User: What is the target, and where is the site?

Model: The target is a TfoX N-terminal domain-containing protein from Rubellimicrobium mesophilum, and the sequence may cover just one domain. The site combines strands and loops, with exposed backbone, hydrophobic side chains and some charged ones.

User: Here are the sequences, with the binder, a nanobody, numbered sequentially and not by an antibody scheme.

Target: MDLAMRDRDLEQRLRADLTTRDGITETTMFGSLAFLLRGNLLACASHEGLLARLGRGNEGWALALPGVTTPMSGTRSMKGWVRLPPGLAADPALRARVLDAATAFVASLPPK

Starting nanobody: EVQLVESGGGLVQAGGSLRLSCVASGIGANLNSMAWYRQPPGNERDWVATIYKELTFYADSVKGRFTVSRDNAKNTLYLQMNSLEPEDTATYYCWDALNRIWGQGTLVTVSS

Computed backbone of the complex, before any changes:
């Protein structure tokens, strides 16, 4: 997993999707653009696609799509997270659905 | 405001080890969303490692050799660097991704 390689087109698409939502901030995390919702990590864009936090038990519909995977932190599986490859992340309807689900979950967490 | 101060840099022979420290201070300082970057001489700042809550992430070039960790009681982020190579020569920076604050950097020189 190489989050440090940036995908500037995907970053622009995420900005367009997220900048109007209350509590969103941008940062650089993993060497690439990441979005926090009230201090909790929501999504990240890299050349490997869109990383999004759906929450444990909420990711099944996305993982059923071909090419969507559970990302890794070292040898640890990041349960509740999904990675959409760039082709899927370019689809505005799928991206919006993923970002809406991630926003709903992350909004339920205590702010940081 | 948050301030970050790195230390522990110096001259080391290839194959050697160093541990860098980054002490965080100020209102709002916490170590949940922290990263190490490095800037080789004459080059851009490159991502090295990230710690997000209990998750750690590494650039491919340092996996297996570098370990990021923290001591919350001391508000200190660490980077343990083993099996150092001349290509690891750089100024190393601590980055607080939540507050978007850089440290001043600490120079690491790895000689052959």
């Amino acid at each position: 997993m190489d989050l440090a390689m940036r995908d500037r087109d995907l970053e622009q698409r995420l900005r367009a999707d997220l900048t109007t939502r209350d509590g969103i901030t941008e940062t650089t995390m993993f060497g690439s653009l990441a979005f926090l919702l009230r201090g909790n990590l929501l999504a990240c864009a890299s050349h490997e696609g869109l990383l999004a936090r759906l929450g444990r038990g909420n990711e099944g519909w996305a993982l059923a799509l071909p090419g969507v995977t559970t990302p890794m932190s070292g040898t640890r599986s990041m349960k509740g997270w999904v990675r959409l490859p760039p082709g899927l992340a370019a689809d505005p309807a799928l991206r919006a659905r993923v970002l809406d689900a991630a926003t709903a979950f992350v909004a339920s967490l205590p702010p940081k | 405001e948050v301030q970050l101060v790195e230390s522990g840099g110096g001259l080391v022979q290839a194959g050697g080890s160093l541990r860098l420290s980054c002490v965080a201070s100020g209102i709002g300082a916490n170590l949940n969303s922290m990263a190490w970057y490095r800037q080789p001489p004459g080059n851009e700042r490159d991502w090295v490692a990230t710690i997000y809550k209990e998750l750690t992430f590494y650039a491919d070039s340092v996996k297996g050799r570098f370990t990021v960790s923290r001591d919350n009681a001391k508000n200190t982020l660490y980077l343990q660097m083993n099996s150092l190579e001349p290509e690891d020569t750089a100024t190393y920076y601590c980055w607080d991704a939540l507050n978007r604050i850089w440290g001043q950097g600490t120079l690491v020189t790895v000689s052959s």

How does it sit on the target?

Model: Its placement is uncertain, so no contacts can be assigned. Every structure here, and every gain, loss or tie, is a computed estimate and not a measurement. Each mutant is built on the current lead and compared with it, beginning with this sequence.

User: What does asparagine in place of Lys53 do in CDR2?

Model: Predicted affinity is lower. The substitution removes a positive charge, but neither version is reliably placed, so contacts offer no explanation.

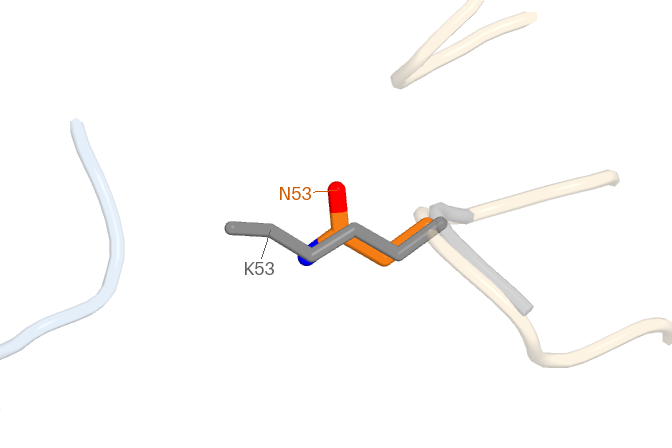
Asparagine in place of Lys53, with no target residue near enough to draw; close-ups show old side chains in gray, new ones in orange and target residues in blue. Only one of the repeated predictions is pictured each time, with dashes for its possible hydrogen bonds; the text counts only contacts that most of the models share.

User: And serine in place of Thr50, lysine in place of Glu54 and tyrosine in place of Phe57?

Model: This mutant ranks lower. It trims a methyl group, reverses a charge and adds a hydroxyl in CDR2, with the binding mode still unresolved. Their effects cannot be separated.

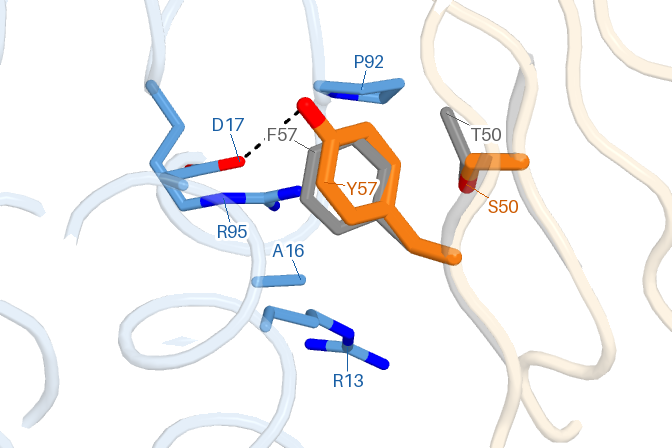
Tyrosine in place of Phe57 and serine in place of Thr50, with the target's Arg13, Asp17 and Arg95.

User: What about leucine in place of Tyr52?

Model: It ranks lower than the start. CDR2 trades an aromatic ring and hydroxyl for a smaller aliphatic group, with no trustworthy interface to interpret.

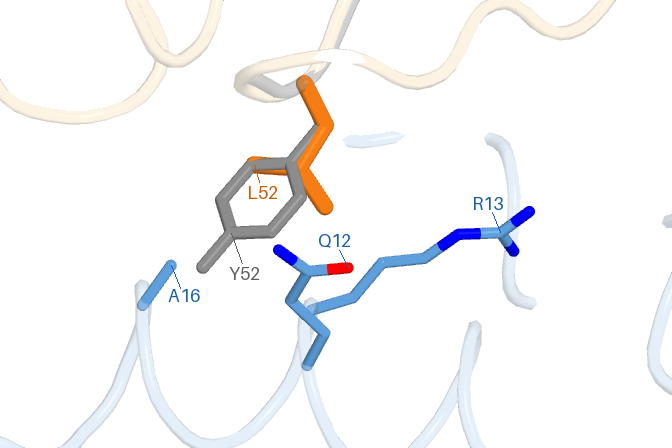
Leucine in place of Tyr52, with the target's Gln12, Arg13 and Ala16.

User: How about threonine in place of Ser33, serine in place of Thr56 and asparagine in place of Arg100?

Model: Together they lower predicted affinity. Two conservative swaps in CDR1 and CDR2 accompany a lost charge in CDR3, and the nanobody remains unplaced.

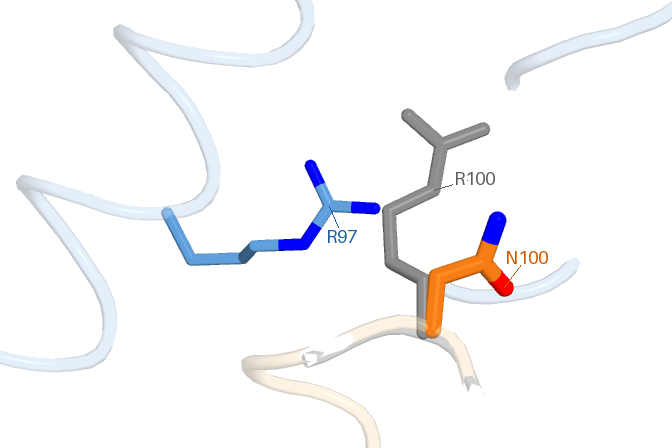
Asparagine in place of Arg100, with the target's Arg97.

User: What happens with arginine in place of Thr50?

Model: The mutant ranks lower. A long, positive side chain replaces a short, neutral one in CDR2, but the model is too uncertain to say what it meets.

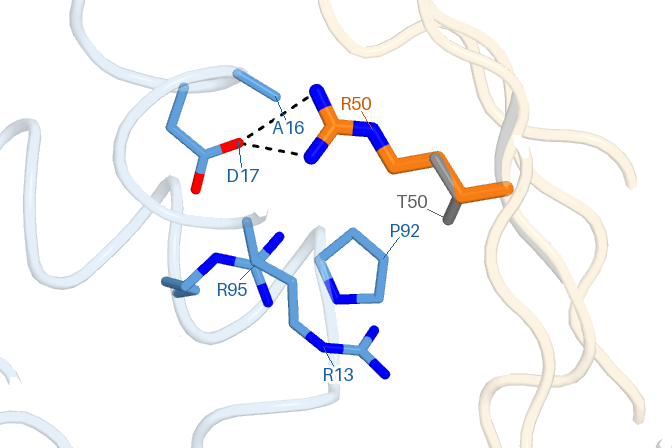
Arginine in place of Thr50, with the target's Arg13, Ala16 and Asp17.

User: And arginine in place of Tyr52, isoleucine in place of Leu55 and tyrosine in place of Arg100?

Model: Predicted affinity is lower. In effect, a positive charge moves from CDR3 to CDR2 and a hydrophobic side chain changes shape, without producing a credible complex.

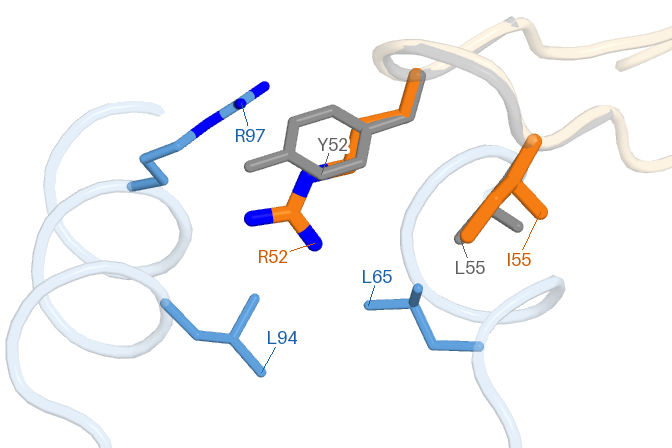
Arginine in place of Tyr52 and isoleucine in place of Leu55, with the target's Leu65, Leu94 and Arg97.

User: What of lysine in place of Thr56 with valine in place of Trp95?

Model: The pair ranks lower. CDR2 gains a charge and CDR3 loses a large ring, though no dependable contacts show which matters.

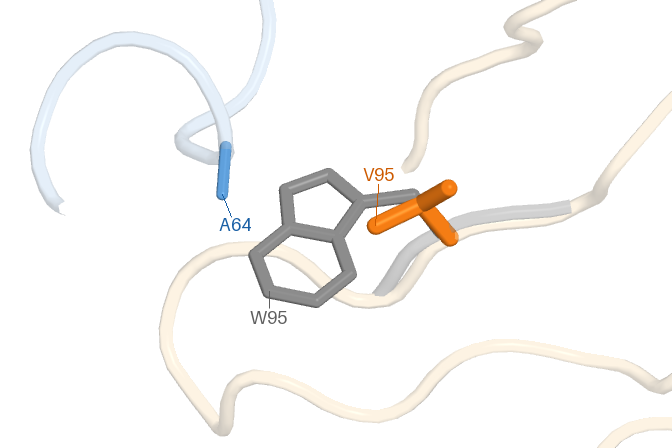
Valine in place of Trp95, with the target's Ala64.

User: How does histidine in place of Thr50 compare?

Model: Predicted affinity is about the same. The polar ring leaves the placement just as doubtful, and the starting sequence remains the current lead.

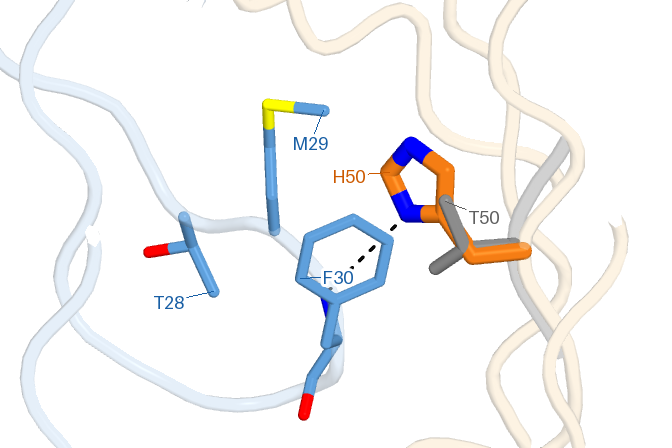
Histidine in place of Thr50, with the target's Thr28, Met29 and Phe30.

User: What about aspartate in place of Asn32 and phenylalanine in place of Leu55?

Model: Predicted affinity is far higher, and this mutant becomes the current lead. Where nothing could be assigned before, there is now a defined interface. In CDR1, Asp32 forms a salt bridge with the target's C-terminal Lys112. In CDR2, Phe55 rests against the target's Ser73, Arg76 and Met78.

Aspartate supplies a negative charge that asparagine lacks, and a flat ring suits methionine and the aliphatic stretch of arginine. Either or both could be anchoring the nanobody, since they arrive together.

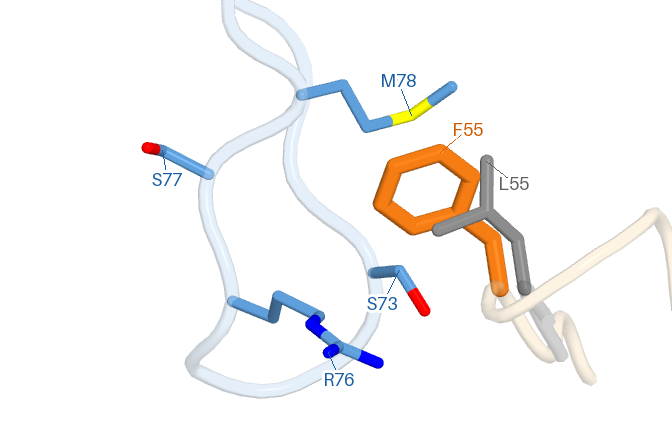
Phenylalanine in place of Leu55, with the target's Ser73, Arg76, Ser77 and Met78.

User: On that background, what does glutamine in place of Tyr52 do?

Model: It ranks far lower. In the current lead, Tyr52 lies against the target's Met29 and Leu41 and hydrogen-bonds to the backbone of that leucine. With glutamine, the model no longer settles on an interface. A flexible, polar amide is probably a poor cover for this hydrophobic patch.

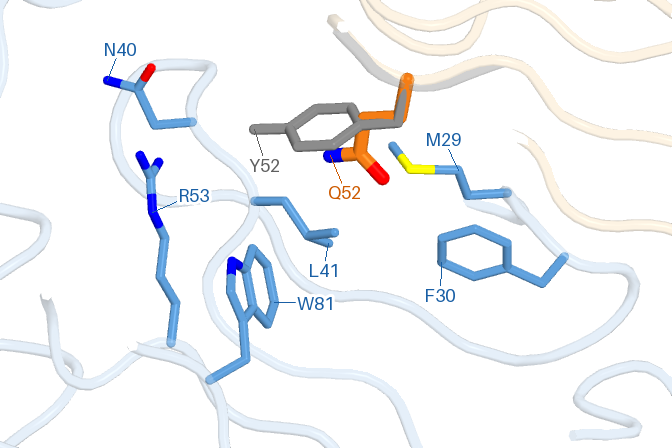
Glutamine in place of Tyr52, with the target's Met29, Leu41 and Trp81.

User: And glycine in place of Ala35, asparagine in place of Thr56 and threonine in place of Ala97?

Model: Predicted affinity is much lower, and the placement becomes unreliable. In the current lead, Ala35 of CDR1 grazes the target's Met29, while Thr56 of CDR2 makes a backbone hydrogen bond to the target's Ser73. Ala97 of CDR3 makes one to the target's Thr27 and also contacts that methionine.

Backbone bonds depend on loop shape, which glycine's flexibility or a branched threonine might disturb. No single substitution can be blamed.

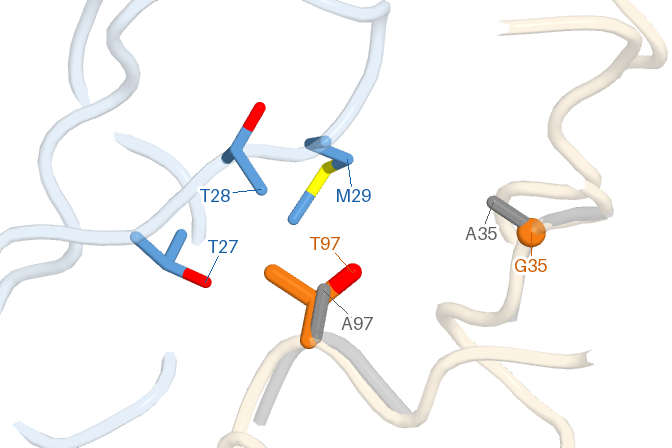
Threonine in place of Ala97 and glycine in place of Ala35, with the target's Thr27, Thr28 and Met29.

User: How about tyrosine in place of Ser33, leucine in place of Tyr52 and serine in place of Thr56?

Model: This mutant ranks far higher, and all three substitutions carry into the current lead. Ser33 in CDR1 only brushes the target's Met29, whereas Tyr33 spreads across the target's Met29, Leu36, Asn40, Leu41 and Lys112. It also takes over from Tyr52 in hydrogen-bonding to the backbone of the target's Leu41.

Leu52 keeps the hydrophobic contact with the target's Met29 and Leu41 and reaches its Trp81. Ser56 preserves the backbone bond to the target's Ser73. The smaller leucine may make room for the new ring, which would fit its poor showing alone on the starting sequence, but the credit belongs to the combination.

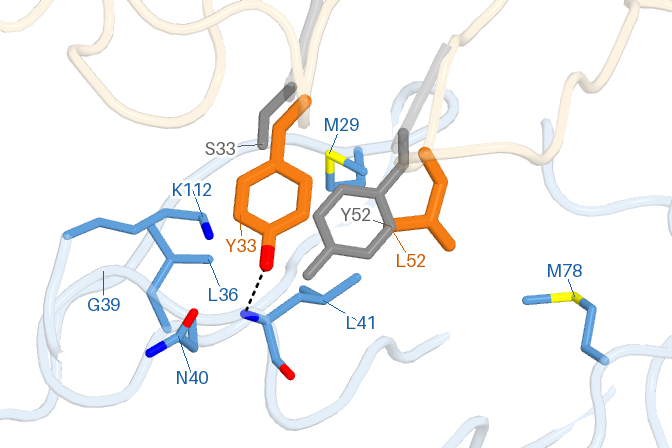
Leucine in place of Tyr52 and tyrosine in place of Ser33, with the target's Met29, Leu36, Asn40 and Leu41.

User: What happens with leucine in place of Phe57, serine in place of Trp95 and asparagine in place of Arg100?

Model: The result ranks far lower, with no dependable binding mode. In the current lead, Phe57 of CDR2 nestles among the target's Phe30, Ser73 and Met78. From CDR3, Trp95 hydrogen-bonds to the backbone of the target's Thr28, and Arg100 bonds to the backbone of its Glu26 while leaning on its Thr27.

All three replacements are smaller, so they may fall short of both the hydrophobic patch and the strand. Their separate costs are unknown.

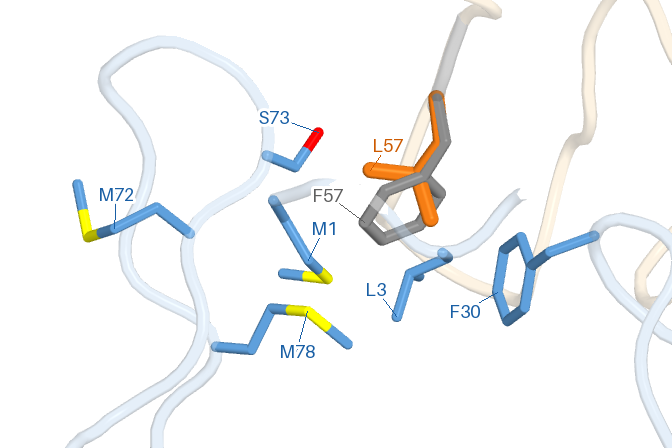
Leucine in place of Phe57, with the target's Phe30, Met72, Ser73 and Met78.

User: And phenylalanine in place of Tyr33 with valine in place of Phe55?

Model: Predicted affinity is far lower, and the interface is no longer resolved. Phenylalanine keeps the ring of Tyr33 but lacks the hydroxyl that can bond to the backbone of the target's Leu41. Valine gives up the ring lying on the target's Ser73, Arg76 and Met78. Either loss could matter.

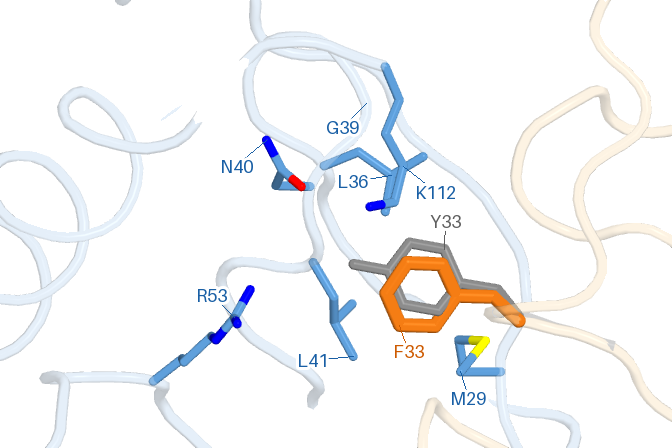
Phenylalanine in place of Tyr33, with the target's Met29, Leu36, Asn40 and Leu41.

User: What does alanine in place of Phe57 do?

Model: It ranks much lower, although the nanobody keeps a defined position. Ala57 still touches the target's Phe30 but loses the ring's contacts with the target's Ser73 and Met78. The binder's Leu52 picks up contact with that phenylalanine, evidently without making up the difference. This single substitution suggests that position 57 needs enough bulk to span the patch.

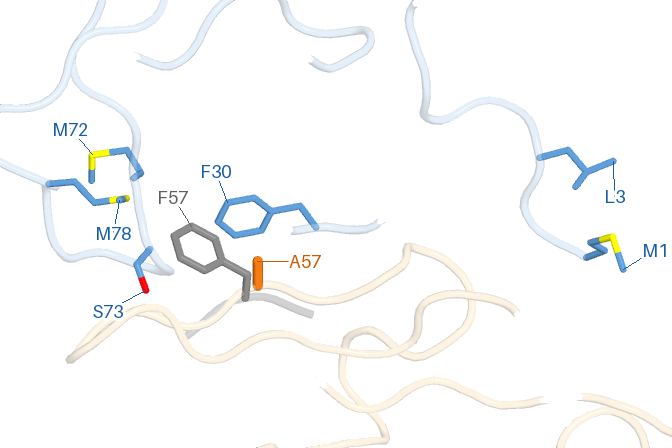
Alanine in place of Phe57, with the target's Phe30, Ser73 and Met78.

User: And valine in place of Phe55 by itself?

Model: Predicted affinity is far lower. The contacts with the target's Ser73, Arg76 and Met78 give way to an uncertain placement. Valine is hydrophobic but short and branched, so reach and a flat face seem to matter here. This substitution alone could account for the drop when paired with Phe33, leaving the value of the Tyr33 hydroxyl unsettled.

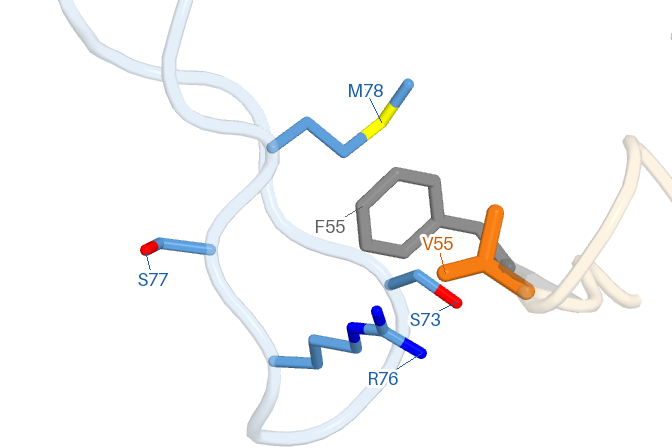
Valine in place of Phe55, with the target's Ser73, Arg76, Ser77 and Met78.

User: What about leucine in place of Thr50 and leucine in place of Phe57?

Model: The mutant ranks far lower and cannot be reliably positioned. In the current lead, both Thr50 and Phe57 touch the target's Phe30, and the binder's ring extends to the target's Ser73 and Met78. Enlarging one residue while shrinking the other apparently fails to rebuild that fit, though neither substitution is isolated.

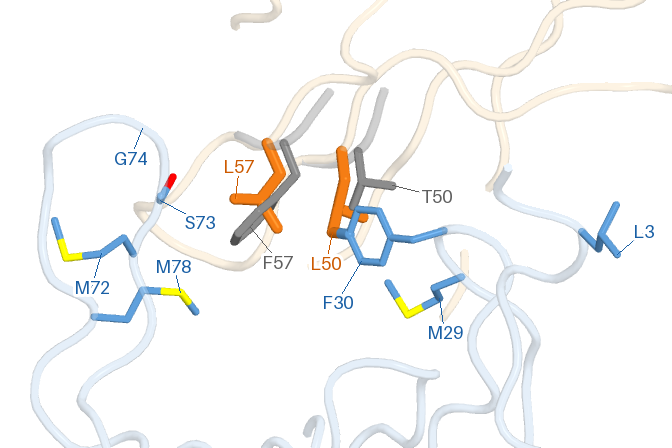
Leucine in place of both Phe57 and Thr50, with the target's Met29, Phe30, Ser73 and Met78.

User: How does asparagine in place of Lys53 fare on the current lead?

Model: Predicted affinity is higher, and the substitution is kept. Lys53 sits close to the target's Lys112, one positive charge beside another. Neutral Asn53 makes only light contact with the target's Arg53 and Lys112, and the binder's Trp95 gains packing against the target's Thr28.

Relief of repulsion is the likely reason. The same substitution ranks lower on the starting sequence, perhaps because it helps only once CDR2 is held beside those charges.

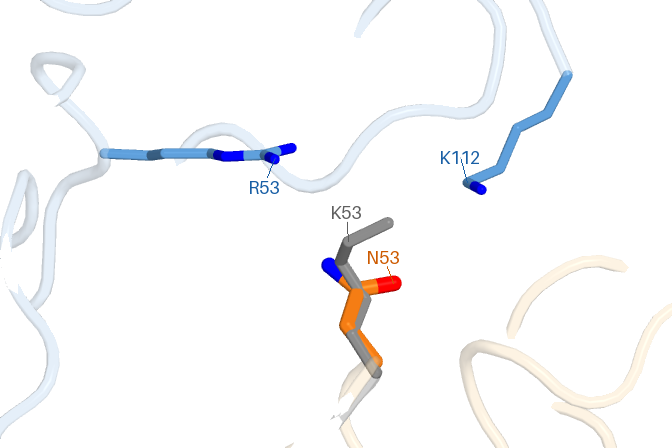
Asparagine in place of Lys53, with the target's Arg53 and Lys112.

User: Which design is best overall?

Model: That mutant, which ranks far higher than the start and has a confidently predicted interface. It carries Asp32, Tyr33, Leu52, Asn53, Phe55 and Ser56.

Its sequence: EVQLVESGGGLVQAGGSLRLSCVASGIGANLDYMAWYRQPPGNERDWVATILNEFSFYADSVKGRFTVSRDNAKNTLYLQMNSLEPEDTATYYCWDALNRIWGQGTLVTVSS

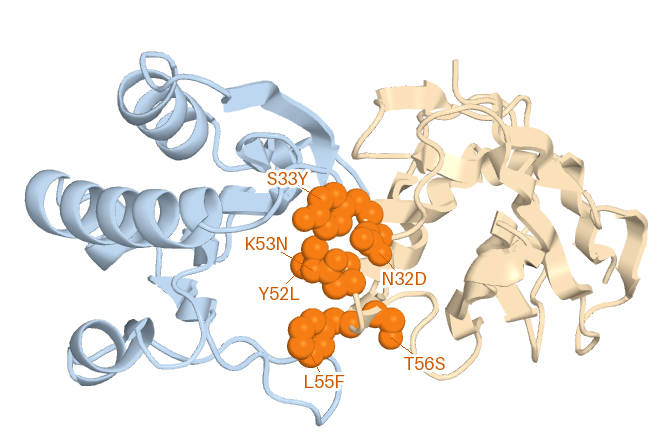
The final complex, with the target in pale blue, the binder in pale orange and side chains that differ from the start as orange spheres.

User: So what does this target want from a binder?

Model: The predictions favor broad hydrophobic cover. Tyrosine at binder position 33 and leucine at 52 work as a set over the target's Met29, Leu41 and Trp81. Phenylalanines at 55 and 57 share the target's Ser73 and Met78, and have the clearest support from single substitutions. The binder's Thr50, Phe57 and framework Trp47 surround the target's Phe30.

Hydrogen bonds border this core. The binder's Trp95, Ala97 and Arg100 engage the target's strand from Glu26 to Thr28, and framework Tyr37 bonds to the backbone of the target's Gly31. The binder's Glu54 and Ser56 make backbone bonds to the target's Arg76 and Ser73. Near the target's Lys112, the predictions favor an acid at binder position 32 and a neutral residue at 53, with the binder's Leu98 adding packing.

On this interface, they disfavor small side chains at binder positions 55 and 57, a polar amide at 52 and a positive charge at 53. The CDR3 contacts look worth preserving too, although the evidence for them comes only from combined substitutions.